# Mutating a nanobody against a RecX domain-containing protein

The target is the RecX first three-helical domain-containing protein from Bacillota bacterium.

Target sequence: MTAHSGLSNAVDEAVKLLSRKAYSEKNLADKLVTVGFDRTEVAECLHSLRNWHYINDREFAINRIKQLQTRLKSRAYTRLDLENLGLPKDLAGELLNTLYPEEQELRIAQQLLQKKANSQVNLRKMWAFLVRAGFSENTVHHCFPGIDPT

Starting nanobody, numbered sequentially like the target: QVQLVESGGGLVQTGGSLRLSCAASGRTFSKQWMGWFRQAPGKEREFVSSISWTVNLTFYANSVKGRFTISRDNAKNTVYLQMNSLKAEDTAVYYCAALNDPWQDVNNPENYNYWGQGTQVTVSS

The two are predicted to dock like this:
Amino acid sequence: MTAHSGLSNAVDEAVKLLSRKAYSEKNLADKLVTVGFDRTEVAECLHSLRNWHYINDREFAINRIKQLQTRLKSRAYTRLDLENLGLPKDLAGELLNTLYPEEQELRIAQQLLQKKANSQVNLRKMWAFLVRAGFSENTVHHCFPGIDPT
Amino acid sequence: QVQLVESGGGLVQTGGSLRLSCAASGRTFSKQWMGWFRQAPGKEREFVSSISWTVNLTFYANSVKGRFTISRDNAKNTVYLQMNSLKAEDTAVYYCAALNDPWQDVNNPENYNYWGQGTQVTVSS
């Protein structure tokens, strides 16, 4: 019986990793390379896991967007986070349009401002805070309706 | 021009409740921040609460958090202050005000350009 450090071992390690938390395909691939599997073994492992429905970048991205919305992160922050996790740009764009429309970003901004209002009463600082957090110009305008952005 | 008319003041026992109303009129009302201030005899006018025009963003002085609730009915151009668990130190004339400059602190009465005539709230023990 020949011990094999290739595809079978890569799949076993990947299943172990997935039992503990969700991964994007890119993050799982990077982790498997870090533990010592070569790129060919990793590619074949990911292909198998995808076909077996053990990984799904769409489901991962949906859950990540919802998680970041719970943490009151802006749409722009969320887009960058998905890009850094290696999600395809077309998939990320589709999901953000569906799950993070302008109305949802306004709701998130309102919640964040209300949390901040416990300690901040300066409207200019509140406005700047939203801008620095990456909320869109339209969202910021709706939160401060008596303000001309010029 | 914005005109502000307060109502709902009165005499109430400690622990009681009152609801103040501020009816606003004027063509530019819908774009302004609205606030409540109060002034006890011999004291400076102090911030109580404020609310934004189009989003449900509210501010409260620490002395009223958890007891007072500000709300707004845009269809009636009216702002409300629900005052619960009233204490003797809440005794004051309550003023409605509109904040004209959105870049200023909401808790500073000097930043408010329009004021109502006030309504008396008296809390007896």
């Amino acid at each position: 019986m020949t011990a094999h450090s290739g595809l079978s071992n890569a799949v076993d390690e990947a299943v172990k990793l997935l039992s503990r938390k969700a991964y994007s395909e890119k993050n799982l691939a990077d982790k498997l390379v870090t533990v010592g599997f070569d790129r060919t073994e990793v590619a074949e492992c990911l292909h198998s896991l995808r076909n077996w429905h053990y990984i799904n970048d769409r489901e991962f991205a949906i859950n990540r967007i919802k998680q970041l919305q719970t943490r009151l992160k802006s749409r722009a922050y969320t887009r960058l986070d998905l890009e850094n996790l290696g999600l395809p740009k077309d998939l990320a764009g589709e999901l953000l349009n569906t799950l993070y429309p302008e109305e949802q970003e306004l709701r998130i901004a309102q919640q964040l401002l209300q949390k901040k209002a416990n300690s901040q009463v300066n409207l200019r600082k509140m406005w700047a805070f939203l801008v620095r957090a990456g909320f869109s110009e339209n969202t910021v305008h709706h939160c401060f309706p008596g303000i001309d952005p010029t | 021009q914005v005109q502000l008319v307060e109502s709902g003041g009165g005499l109430v026992q400690t622990g009681g409740s009152l609801r103040l109303s501020c009816a606003a009129s004027g063509r530019t009302f819908s774009k302004q921040w609205m606030g409540w201030f109060r002034q006890a005899p011999g004291k400076e006018r102090e911030f109580v609460s404020s609310i934004s025009w189009t989003v449900n963003l509210t501010f409260y002085a620490n002395s009223v958090k958890g007891r007072f609730t500000i709300s707004r009915d845009n269809a009636k151009n009216t702002v409300y202050l629900q005052m619960n668990s009233l204490k003797a130190e809440d005794t004051a004339v309550y003023y409605c005000a509109a904040l004209n400059d959105p870049w200023q602190d909401v808790n500073n009465p000097e930043n408010y350009n329009y004021w109502g005539q006030g309504t008396q709230v008296t809390v007896s023990s």

Every structure and binding outcome here comes from computation, not from experiment.

## L to T at position 57, W to E at position 103

Problem: Binder L57 (CDR2) rests against target L113 and Q114, and W103 (CDR3) against target R124, W127 and I147. How do smaller, polar replacements fare?

Solution: Predicted affinity is much lower, and the parent stays. No reliable pose emerges; lost hydrophobic contact may contribute.

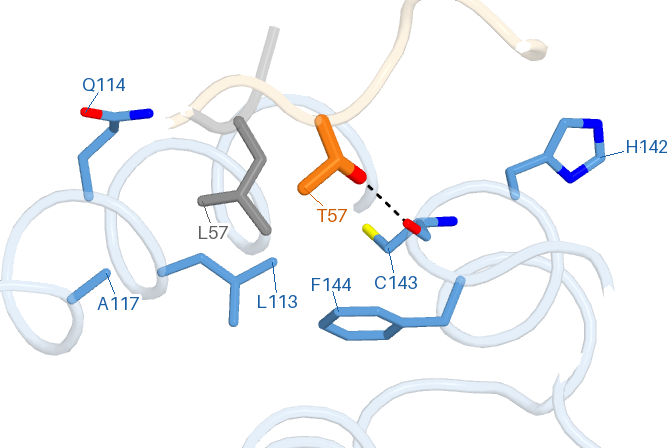
L to T at position 57 (old side chain gray, new orange) near target L113 and Q114 (blue). These views use one predicted model apiece and draw its polar contacts as dashes; the discussion ignores those that don't recur across predictions.

## N to L at position 56, L to F at position 57

Problem: In CDR2, N56 grazes target Q110 and Q114, while L57 meets target L113 and Q114. What does extra hydrophobicity do?

Solution: The parent stands, as predicted affinity is far lower. Without a dependable pose, neither mutation can be singled out.

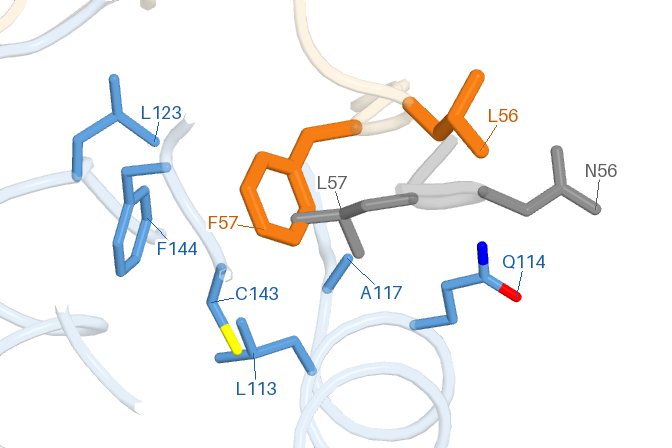
N to L at position 56 and L to F at position 57, near target L113 and Q114.

## T to S at position 58, P to R at position 102

Problem: Binder T58 (CDR2) hydrogen-bonds to target Q114, and P102 (CDR3) touches target I147. How does this candidate compare?

Solution: Its predicted affinity is lower, so it is dropped. The pose is too uncertain to explain why.

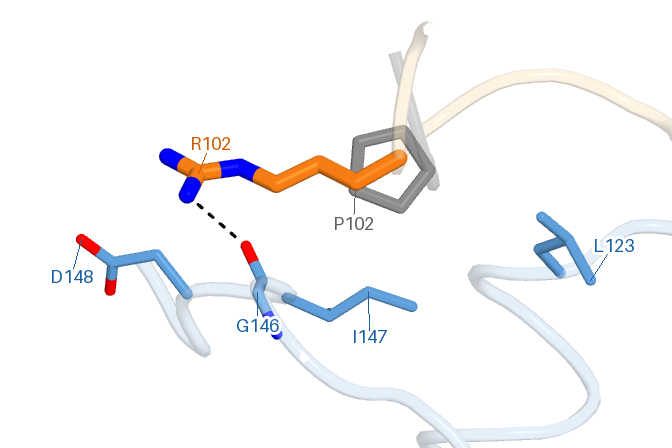
P to R at position 102, near target L123 and I147.

## Q to F at position 32, V to I at position 55

Problem: Binder Q32 (CDR1) makes no lasting contact, while V55 (CDR2) lies against target Q110 and C143. What follows from enlarging both?

Solution: Predicted affinity is higher, making this the parent. I55 keeps the same partners, F32 has none, and binder W33 loses target F144. Isoleucine may fill its space better, but the contacts leave the gain unexplained.

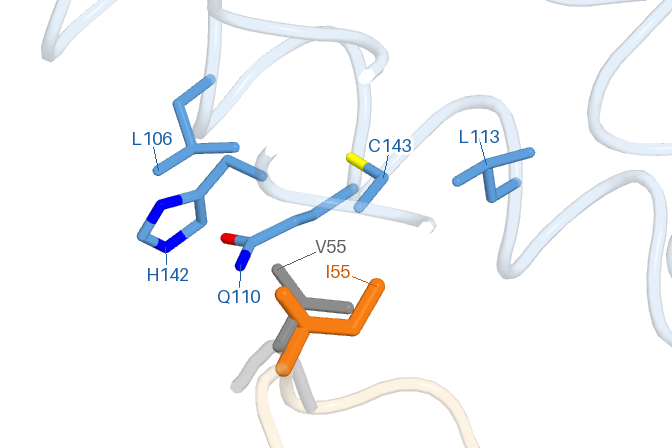
V to I at position 55, near target Q110 and C143.

## D to E at position 105

Problem: Binder D105 (CDR3) touches target V121 and hydrogen-bonds to target N122. Does one more methylene matter?

Solution: Predicted affinity is much lower, and D105 stays. No trustworthy pose results; perhaps the longer side chain places its charge badly.

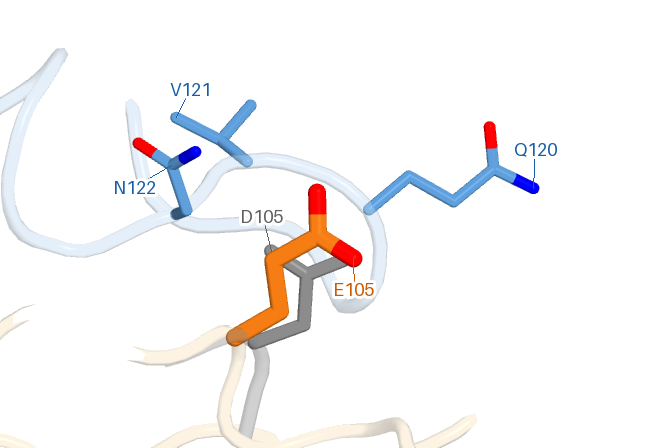
D to E at position 105, near target V121 and N122.

## P to Q at position 102, V to P at position 106

Problem: In CDR3, P102 contacts target G146 and I147. V106 meets target V121 and L123, bonding backbone to backbone with the former. What happens when proline changes places?

Solution: Lower predicted affinity leaves the parent in place. Both new residues merely brush the target, and binder D105 loses target N122. Proline has no backbone NH, which may explain the lost V121 bond.

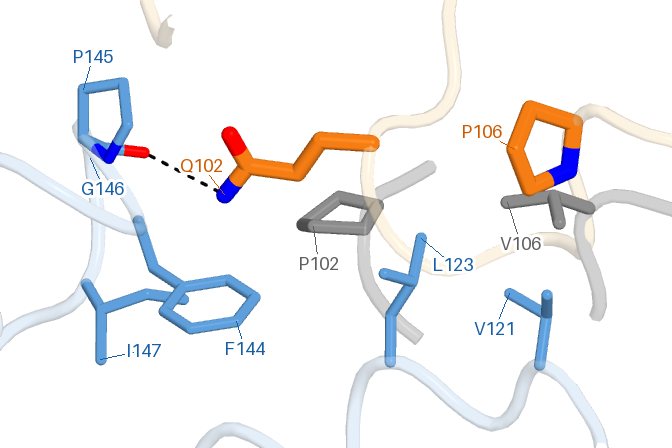
P to Q at position 102 and V to P at position 106, near target V121, L123 and I147.

## N to K at position 107

Problem: Binder N107 (CDR3) sits against target V121. How does lysine compare?

Solution: Predicted affinity is far lower, so N107 remains. No pose is convincing; a long, charged side chain may not suit this spot.

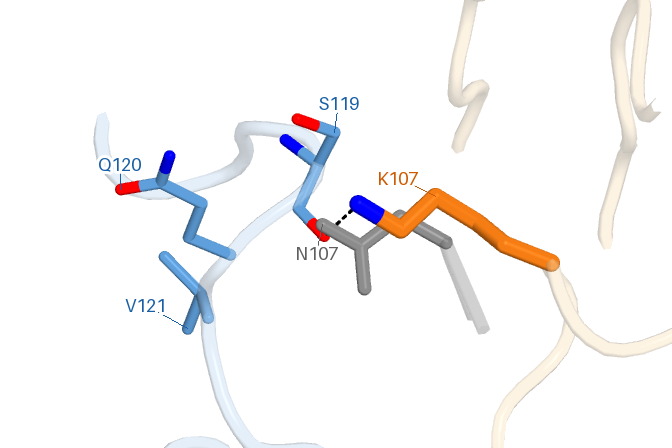
N to K at position 107, near target S119, Q120 and V121.

## L to P at position 57

Problem: Binder L57 spans target L113, Q114 and M126. What does proline do here?

Solution: It has lower predicted affinity and is discarded. P57 reaches only L113, and binder I55 loses target Q110 and C143, suggesting that proline both shortens the reach and disturbs CDR2.

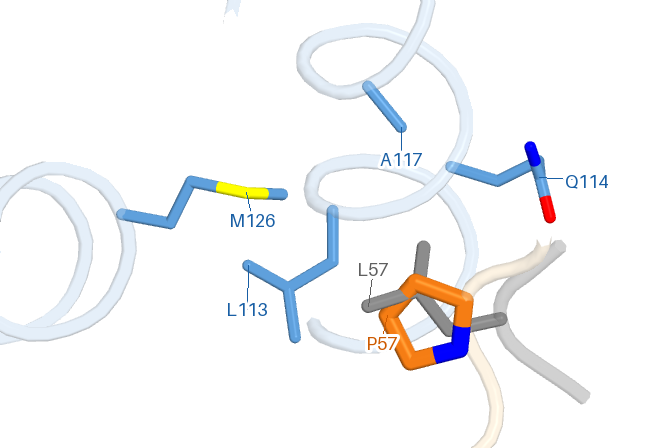
L to P at position 57, near target L113, Q114 and M126.

## W to L at position 33, W to D at position 103

Problem: Binder W33 (CDR1) touches target L123, and W103 covers target R124, W127 and I147. What comes of removing both tryptophans?

Solution: With higher predicted affinity, this becomes the parent. The pose shifts. L33 retains L123, while D103 forms a salt bridge with R124 and a backbone hydrogen bond to target N122. Binder F32 now reaches target L123 and G146, and framework F47 meets target S119. Charge pairing and the new fit may both help. The earlier glutamate at 103 accompanied a change at 57, so it was never judged alone.

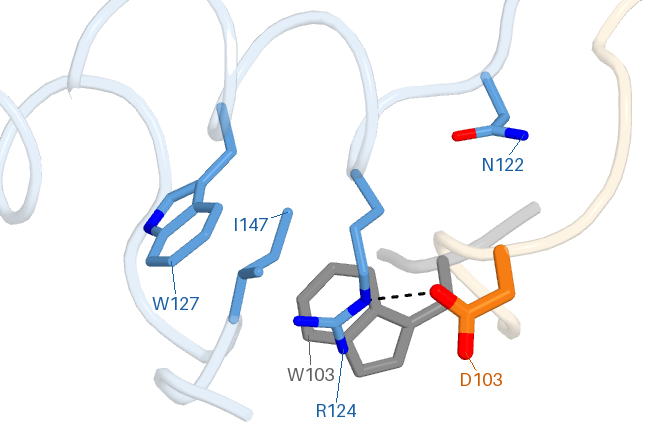
W to D at position 103, near target N122 and R124.

## T to S at position 54, Q to G at position 104

Problem: Binder T54 (CDR2) hydrogen-bonds to the target's C143 backbone and touches its P145. Q104 (CDR3) skims target N122. What does trimming both do?

Solution: Predicted affinity is higher, and both mutations carry forward. S54 preserves threonine's contacts, binder I55 gains target Q110, and binder V106 adds a backbone bond with target S119. Glycine hardly meets the target but may let CDR3 settle closer.

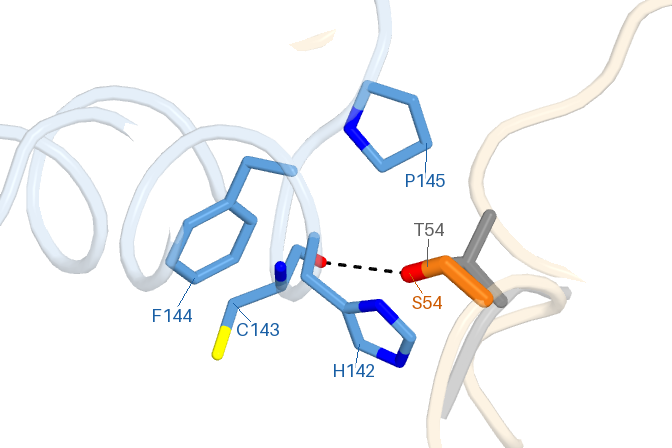
T to S at position 54, near target C143 and P145.

## I to L at position 55, V to L at position 106

Problem: Binder I55 contacts target Q110 and C143, and V106 makes backbone bonds with target S119 and V121. Are leucines equivalent?

Solution: Predicted affinity is much lower; the parent is kept. L55 holds the same partners, but L106 trades S119 for target L123, and binder F32 loses target L123, G146 and I147. The altered branching may displace the loops.

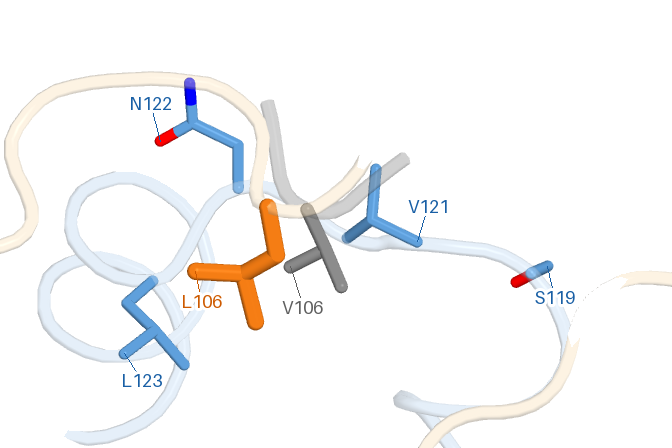
V to L at position 106, near target S119, V121 and L123.

## F to I at position 32, G to S at position 104

Problem: Binder F32 lies across target L123, G146 and I147, while G104 grazes target V121 and N122. How does this pair fare?

Solution: The candidate is set aside with lower predicted affinity. I32 reaches only L123, and binder F59 and V106 lose target S119. Either the missing ring or a stiffer CDR3 could be responsible.

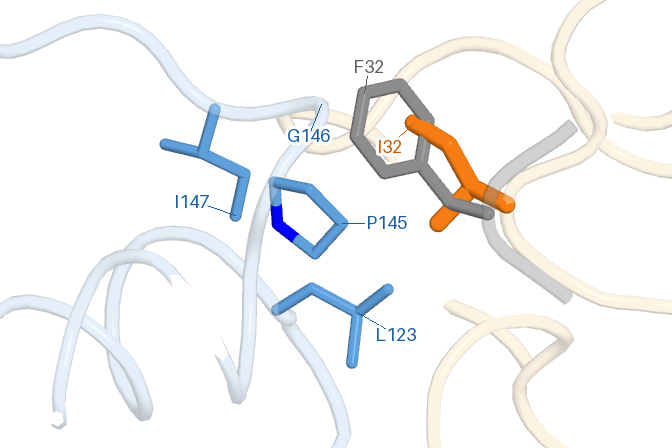
F to I at position 32, near target L123, G146 and I147.

## F to S at position 59

Problem: Binder F59 (CDR2) nestles among target A117, N118, S119, L123 and M126. What does a small hydroxyl side chain offer?

Solution: Predicted affinity is lower, so F59 stays. S59 hydrogen-bonds to the N118 backbone, which apparently cannot replace the ring's broad packing. Binder V106 also loses S119.

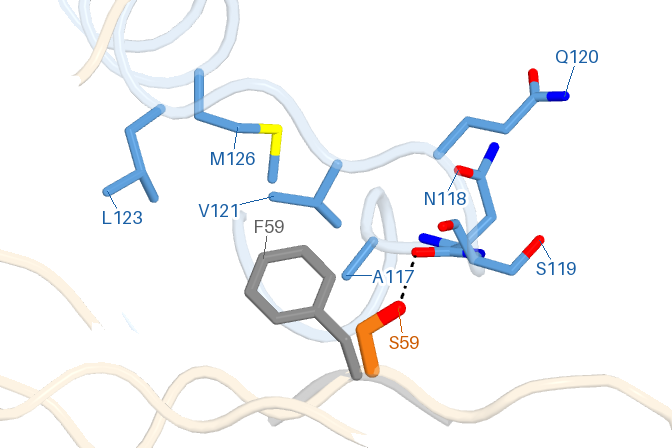
F to S at position 59, near target N118, L123 and M126.

## L to P at position 57, F to G at position 59

Problem: Binder L57 and F59 together cover target L113, Q114, A117 to S119, L123 and M126. What if both shrink?

Solution: Far lower predicted affinity keeps the parent unchanged. No credible pose appears, probably because much of CDR2's hydrophobic surface is gone.

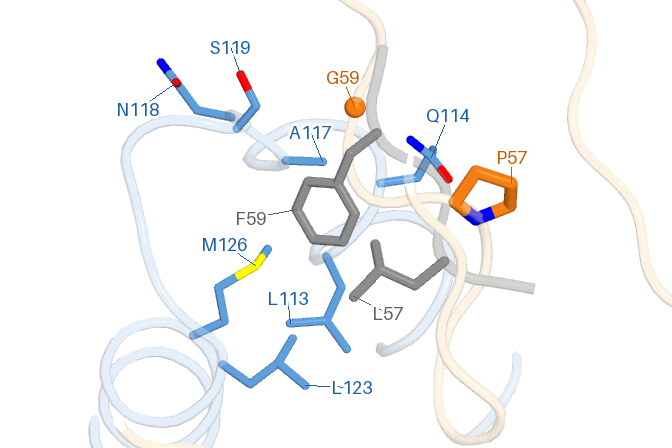
L to P at position 57 and F to G at position 59, overlaid on the parent's pose near target L113 and M126.

## I to L at position 55, L to V at position 57

Problem: Binder I55 meets target Q110 and C143, and L57 meets target L113, Q114 and M126. How do these similar replacements compare?

Solution: Predicted affinity is much lower, and neither is kept. L55 retains its partners, V57 keeps only L113, and binder S54 loses its bond to C143. Valine seems too short, though leucine at 55 may also cost.

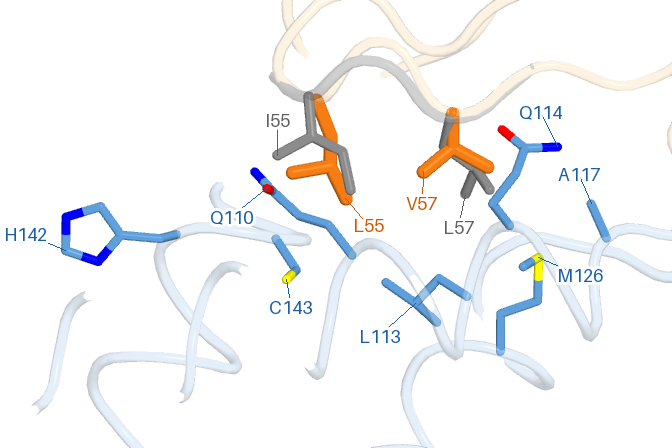
I to L at position 55 and L to V at position 57, near target Q110, L113 and M126.

## D to I at position 105

Problem: Binder D105 now only hydrogen-bonds to target N122. What does a nonpolar side chain do?

Solution: Predicted affinity is higher, giving a new parent. I105 leans on target Q120 and V121. This packing seems to outweigh losing both the N122 bond and binder V106's bond to target S119.

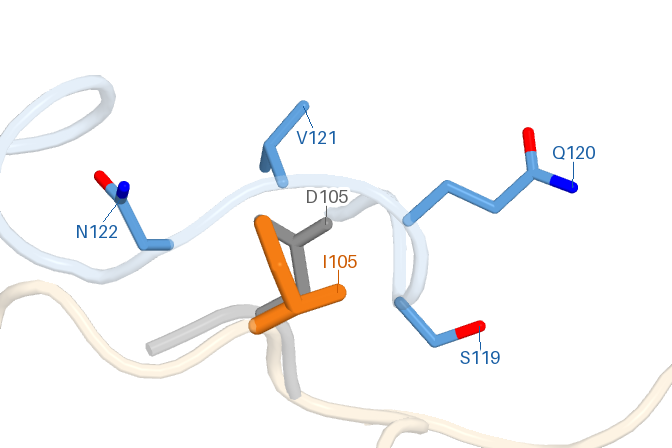
D to I at position 105, near target Q120, V121 and N122.

## L to V at position 33, P to Y at position 102

Problem: Binder L33 touches target L123. P102 meets target I147 and makes backbone bonds with target L123 and R124. What does redistributing bulk do?

Solution: The parent remains, since predicted affinity is lower. V33 scarcely reaches L123. Y102 contacts target L123, F144, P145 and I147 but loses proline's backbone bonds, and may crowd out binder F32, which loses its contacts.

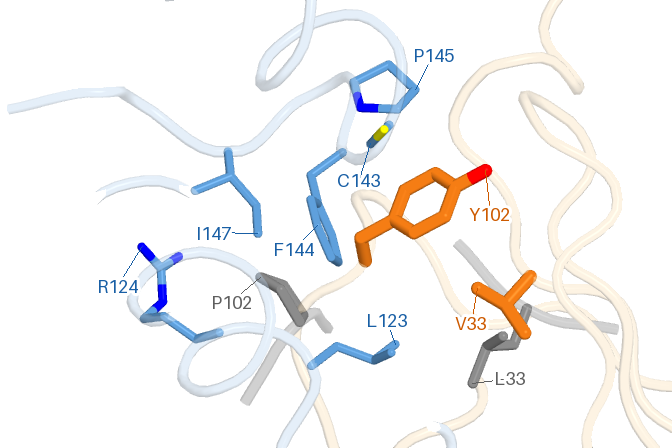
L to V at position 33 and P to Y at position 102, near target L123, F144 and I147.

## What the predictions favor

The best design has a confidently modelled interface and much higher predicted affinity than the start: QVQLVESGGGLVQTGGSLRLSCAASGRTFSKFLMGWFRQAPGKEREFVSSISWSINLTFYANSVKGRFTISRDNAKNTVYLQMNSLKAEDTAVYYCAALNDPDGIVNNPENYNYWGQGTQVTVSS

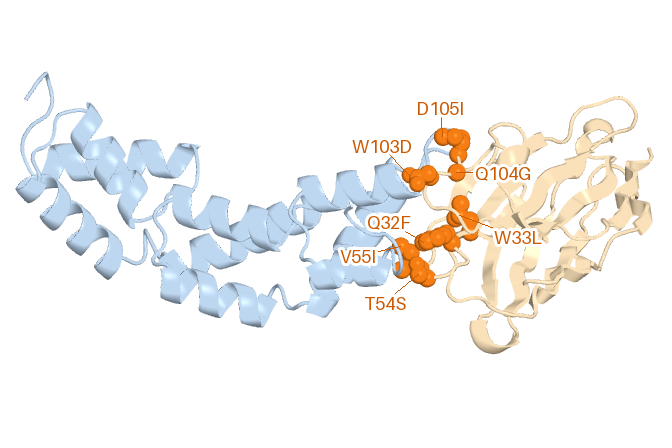
The final complex, target pale blue and binder pale orange, with mutated side chains as orange spheres.

The predictions favor hydrophobic coverage around target L113, L123 and M126, supplied by leucine at binder position 57, an aromatic ring at 59, and F32 and L33 in CDR1. Binder I55 fits against target Q110 and C143, flanked by hydrogen bonds from binder S54 and T58 to target C143 and Q114.

In CDR3, binder P102, D103, V106 and N107 make backbone bonds along target S119 to R124. The favored loop has aspartate at 103 facing target R124, glycine at 104, and a nonpolar side chain at 105 against target V121.

Single mutations argue against proline at 57, serine at 59, glutamate at 105 and lysine at 107. Leucine at 55 and replacements at 102 or 106 also accompany lower predicted affinity, but only in pairs, so their individual effects remain uncertain.